Interviewer: The target is an ASCH domain-containing protein from Clostridium: MLHEMKLRSEEFSSVKYNNKIMEVRLNDEKRRKINVGDKIIFYRLPELTESVLVKVKRIYKFLTFKELYDRFPSSYFGYGNLDIYQILNKIYSIYSPRQEKEKGVVAIMFQVEKYK

The starting minibinder is: MSKIESEYESLYAMNNAIKLSAELAAEGTEEAAEILREVRENGSKMSYEELASYRERAQRLYGGL

Designer: Every structure and binding effect here is a model's prediction, with no assay behind it.

Interviewer: Does the binder variant E9R/L20M/E27V retain, exceed or fall short of the starting design's binding?

Designer: It is predicted to fall far short. On the binder's first helix, E9 rests against target R98, L20 meets target I94, and E27 forms a salt bridge with target R8. The variant has no reliable placement. Removing acids beside arginines is a plausible cause, but no mutation can be singled out.

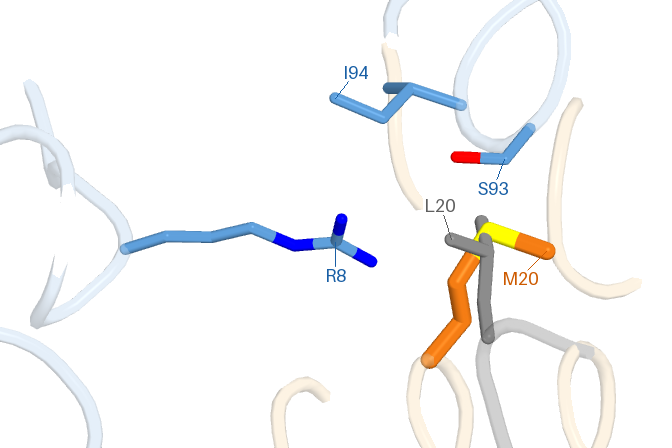
L20M is shown near target R8, S93 and I94, with the old side chain gray, the new one orange and target residues blue. In every panel, a dashed line is a polar contact in that particular model; some don't hold up in repeat predictions, and the text doesn't count them.

Interviewer: Is E9D/K19R/L24I enhancing, neutral or detrimental for affinity?

Designer: Strongly detrimental, by prediction. In the starting design, these first-helix residues contact target R98, S93 and, faintly, R8, respectively. Each mutation keeps its chemical class while changing reach or shape, yet the variant cannot be placed with confidence, so there are no new contacts to explain the loss.

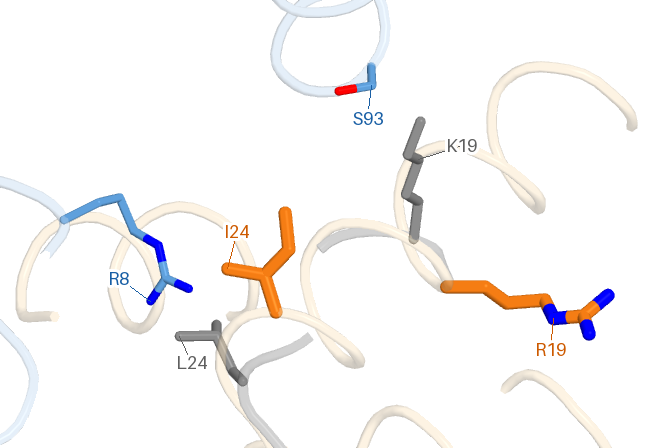
L24I and K19R are overlaid on the earlier pose beside target R8 and S93.

Interviewer: Would E23W disrupt binding?

Designer: Yes, predicted binding is severely disrupted. Binder E23, on the first helix, forms a salt bridge with target R8, and with tryptophan no dependable pose emerges. Either the lost charge or the bulky ring could be responsible.

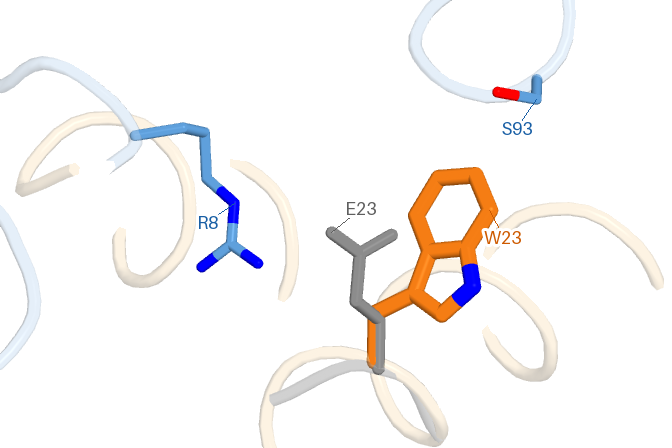
E23W is overlaid on the earlier pose beside target R8 and S93.

Interviewer: How does R60D compare with the starting design?

Designer: It far exceeds it in predicted binding and becomes the best design so far. Binder R60, on the third helix, has no steady partner, whereas D60 forms salt bridges with target R25, K30 and R31, plus a backbone hydrogen bond to that R25. An acid presumably suits this positive patch, which would repel arginine.

The pose also shifts. Binder E9 gains a salt bridge with target R98, and binder L24 and Q59 settle against target R8 and Y95, respectively. Binder Y12 leaves target P97, and binder N16 loses its hydrogen bonds to the backbone of target Y92 and S93.

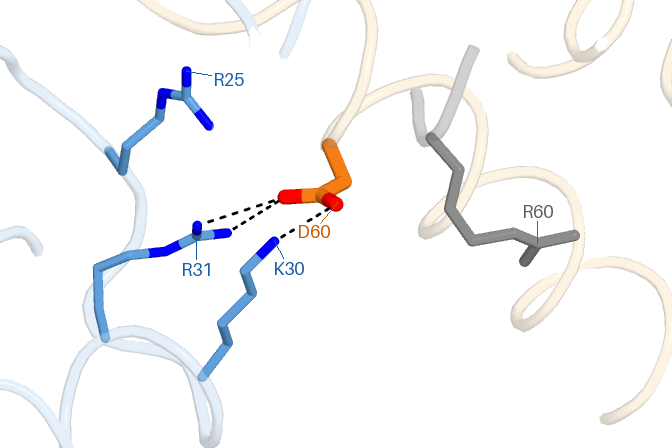
R60D is shown with target R25, K30 and R31.

Interviewer: How would you classify adding I4K/A52E?

Designer: Enhancing, in the model, so both mutations are carried forward. Binder position 4, on the first helix, has no steady target contact before or after. On the third helix, A52 has none either, while the longer E52 just reaches target Q99. That might help, but such light contact does not fully explain the gain.

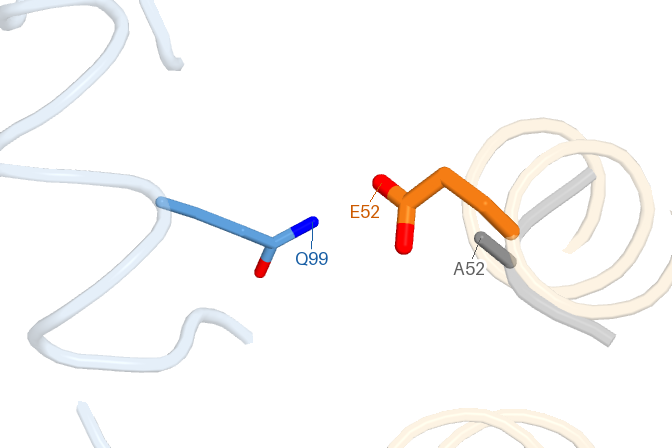
A52E is shown with target Q99.

Interviewer: Would E27D/R57E disrupt binding?

Designer: No, predicted binding looks undisturbed, though no better, so neither is kept. The shorter binder D27 loses the salt bridge to target R8 and only brushes target P46. Position 57, on the third helix, has no steady contact either way. New backbone hydrogen bonds from the binder's C-terminal end to target R8 and K20 may compensate, although other contacts there are lost.

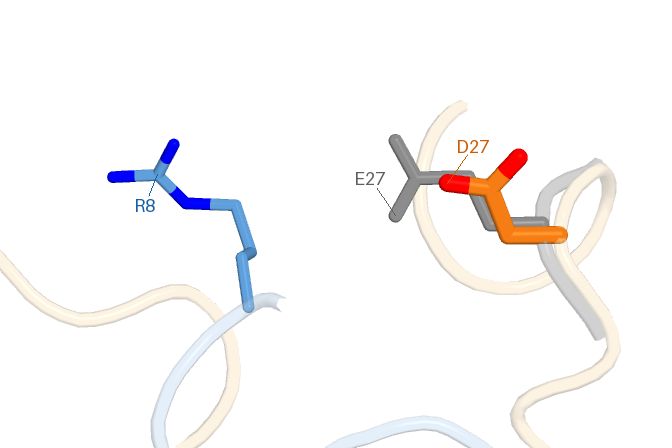
E27D is shown with target R8.

Interviewer: Does N16H/Q59K retain, exceed or fall short of the best design so far?

Designer: Its computed binding falls far short, with no trustworthy pose. Binder N16, on the first helix, only grazes the target. Binder Q59, on the third, lies against target Y95 and hydrogen-bonds to target Q99 and the backbone of I94. Glutamine's amide can both donate and accept hydrogen bonds, while lysine's amine only donates. That may matter, though N16H could contribute too.

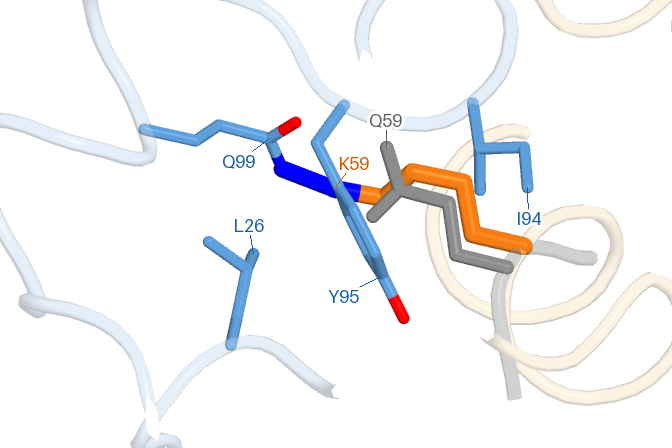
Q59K is shown with target L26, I94, Y95 and Q99.

Interviewer: Is E5W/G28M/Y62A enhancing, neutral or detrimental?

Designer: Highly detrimental to predicted affinity. Binder Y62, on the third helix, hydrogen-bonds to target R8 and lies against target R8 and I94; alanine keeps only the I94 contact. On the first helix, E5W trades a salt bridge with target R98 for simple packing. Binder loop position 28 skims target P46 either way. Losing the ring and the salt bridge could both hurt.

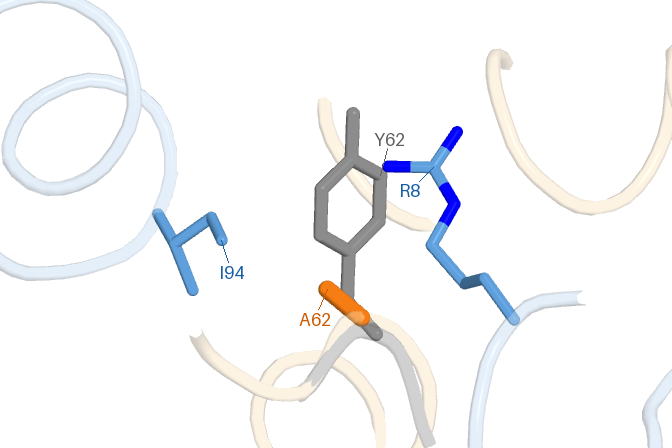
Y62A is shown with target R8 and I94.

Interviewer: Would T29M/R55S/G64F interfere with binding?

Designer: Yes, the modelled loss is large. In the binder's tail, G64 makes a backbone hydrogen bond to target E23, while F64 instead presses against target L7, K20, E23, V24 and R25. Binder loop residue M29 meets target L45 more fully than threonine does, but R55S removes the third helix's packing at that position against target Q99. Binder D60 and G63 also lose backbone hydrogen bonds. The added contacts apparently cannot repay those lost.

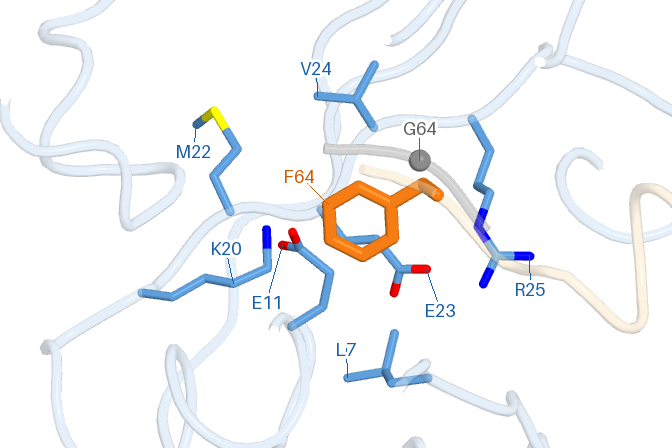
G64F is shown with target L7, K20, E23, V24 and R25.

Interviewer: Where does K19S/G63A/G64A stand against the best design so far?

Designer: Far below it in predicted binding, and in a different pose. The backbones of binder G63 and G64 hydrogen-bond to target Y95 and E23, while the alanines bond to target R31 and K30. Binder position 19 swaps a faint contact with target S93 for one with R8. Glycine allows backbone shapes that alanine resists, which the tail may need, but this round does not separate the mutations.

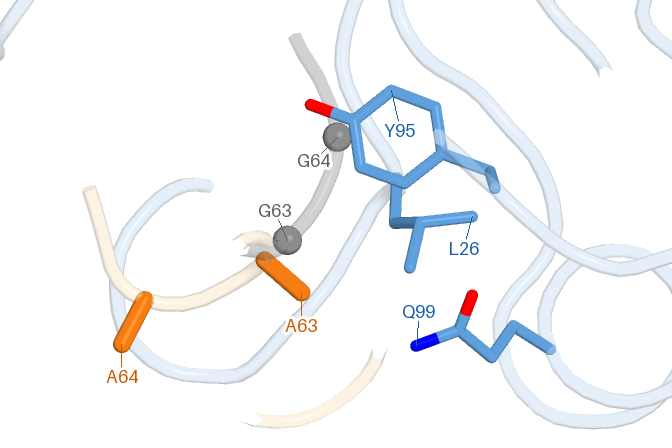
G63A and G64A are shown near target L26, Y95 and Q99, with the old binder overlaid on the new pose.

Interviewer: How would you classify E27D alone?

Designer: Neutral for predicted affinity, so the best design so far stands. Binder position 27 again exchanges its salt bridge with target R8 for a light touch on target P46. Binder Y62 and G64 gain backbone hydrogen bonds to target R8, and binder L65 to target K20, while some neighboring contacts disappear. The salt bridge seems dispensable in this design.

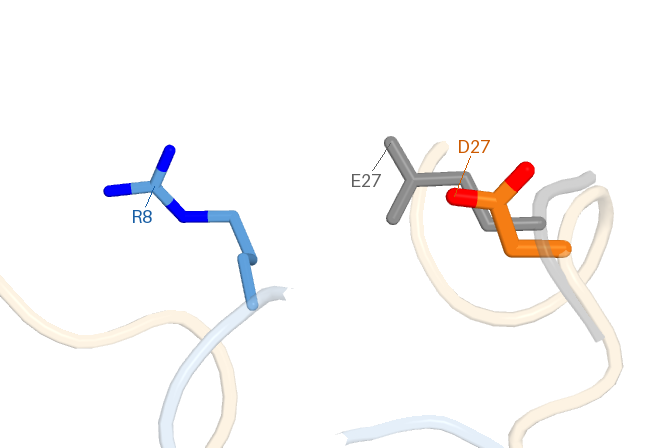
E27D is shown beside target R8.

Interviewer: Would S6L/E27D/L61V disrupt binding?

Designer: No, it enhances predicted binding, and all three are carried forward. On the third helix, binder L61 contacts target K6, whereas V61 meets target L45, a natural hydrophobic partner. Binder position 6 has no steady contact either way, and D27 behaves as before. Binder M1 gains contact with target R98, and binder Y62 and G63 gain backbone hydrogen bonds to target R8, although binder D60 lets go of target R25. Since E27D alone is neutral, L61V is a plausible contributor, but it is not separated from S6L.

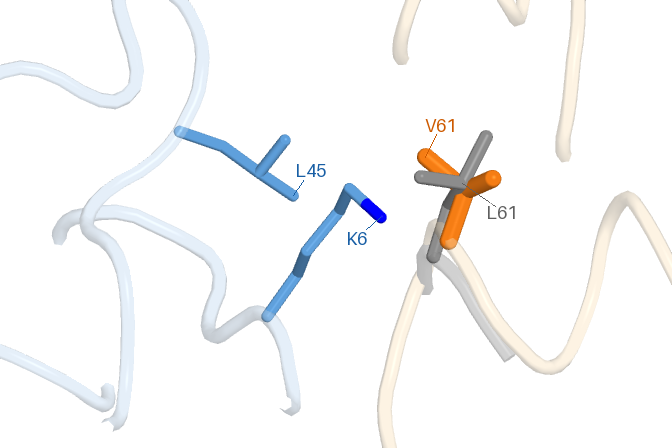
L61V is shown with target K6 and L45.

Interviewer: Does M1W/K19Q/Y62W match, beat or trail that design?

Designer: It is expected to trail it by a wide margin. Binder positions 1 and 19 keep similar contacts with target R98 and S93. Binder W62 still lies against target R8 and I94, but the backbone hydrogen bonds from binder positions 62, 63 and 64 to target R8 vanish. The larger ring may displace the tail, though it is not the only change.

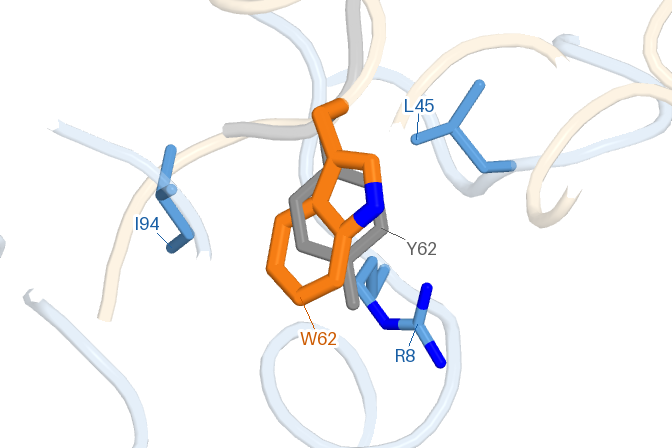
Y62W is shown with target R8, L45 and I94.

Interviewer: What is the effect of D60Y on affinity?

Designer: It is predicted to be sharply detrimental. Binder D60 forms salt bridges with target K30 and R31, which a bulky, neutral tyrosine cannot replace, and the variant finds no convincing pose. With both arginine and tyrosine faring far worse than aspartate, this site appears to favor a small, negative side chain.

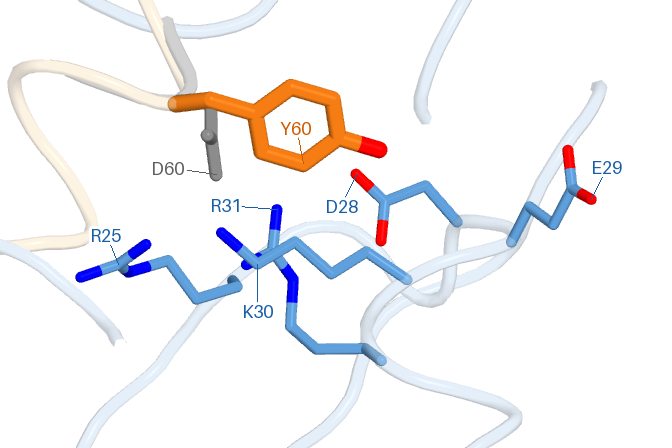
D60Y is overlaid on the earlier pose near target R25, D28, E29, K30 and R31.

Interviewer: Would M1I/Y12S/L65K disrupt binding?

Designer: Yes, predicted binding weakens. At the binder's end, K65 keeps leucine's backbone pairing with target V24 and its packing against target K90, I91 and I94. It gains a salt bridge with target E11, but brings positive charge close to target R8. Meanwhile, binder I1 only grazes target R98, and Y12S removes contact with target S96. Repulsion and lost packing may outweigh the new bridge.

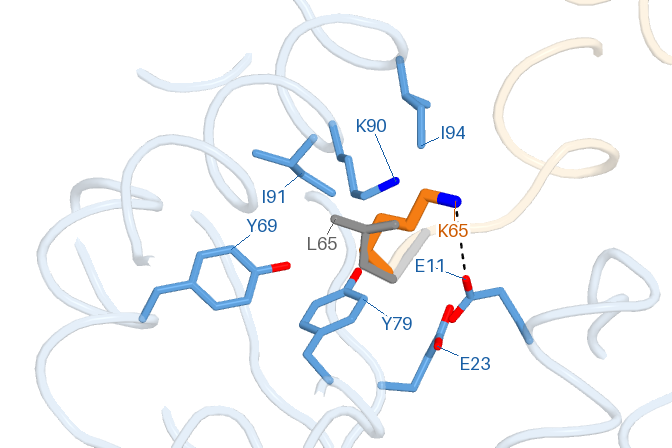
L65K is shown with target E11, K90, I91 and I94.

Interviewer: Does G63A alone retain, exceed or fall short of the best design so far?

Designer: It falls far short in the prediction. Binder G63 makes a backbone hydrogen bond to target R8. With alanine the pose changes, and that residue bonds to target R31 and rests against target Y95. An added methyl group is enough, suggesting that the tail needs glycine's small size or backbone freedom here.

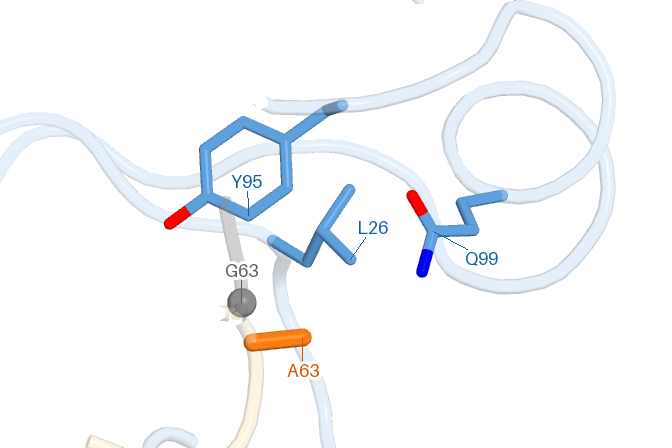
G63A is shown near target L26, Y95 and Q99, with the old binder overlaid on the new pose.

Interviewer: Is L24D/E56W/G64N enhancing, neutral or detrimental?

Designer: Very detrimental to computed binding, leaving the pose uncertain. Binder L24 lightly touches target R8 and L45, binder E56 on the third helix forms a salt bridge with target K103, and binder G64 makes backbone hydrogen bonds to target R8 and E23. Losing that acid or constraining the tail could explain it, but the effects cannot be separated.

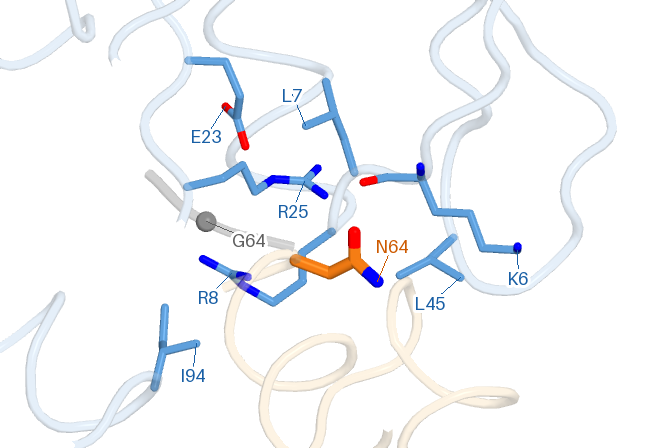
G64N is overlaid on the earlier pose near target K6, L7, R8, E23 and R25.

Interviewer: Which design ranks best overall?

Designer: The one carrying I4K/S6L/E27D/A52E/R60D/L61V. It is predicted to bind far better than the start, with a confidently modelled interface.

Its sequence is: MSKKELEYESLYAMNNAIKLSAELAADGTEEAAEILREVRENGSKMSYEELESYRERAQDVYGGL

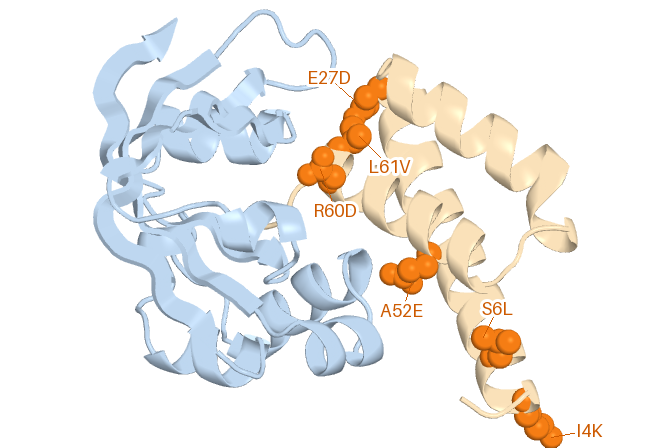
The whole final complex is shown with the target pale blue, the binder pale orange and side chains that differ from the start as orange spheres.

Interviewer: What does this target want from a binder?

Designer: The predictions favor an interface carried mainly by the binder's third helix and tail. The clearest preferences are aspartate at binder position 60, facing target K30 and R31, and glycine at binder position 63, whose backbone bonds to target R8.

Combined mutations give less certain support to other binder residues: Q59 for hydrogen bonds to target I94 and Q99, Y62 against target R8 and I94, and a flexible G64. They also suggest hydrophobic V61 beside target L45, uncharged L65 against target I91 and I94, and acidic E56 opposite target K103. Binder M1, E9, Y12 and L20 add packing along the target's I94 to R98 stretch, and binder position 27 accepts either acid.

The predictions argue against arginine or tyrosine at binder position 60, tryptophan in place of binder E23, and side chains on the tail glycines. More tentatively, they discourage shrinking or enlarging binder Y62, or adding bulk at the cost of the tail's backbone hydrogen bonds.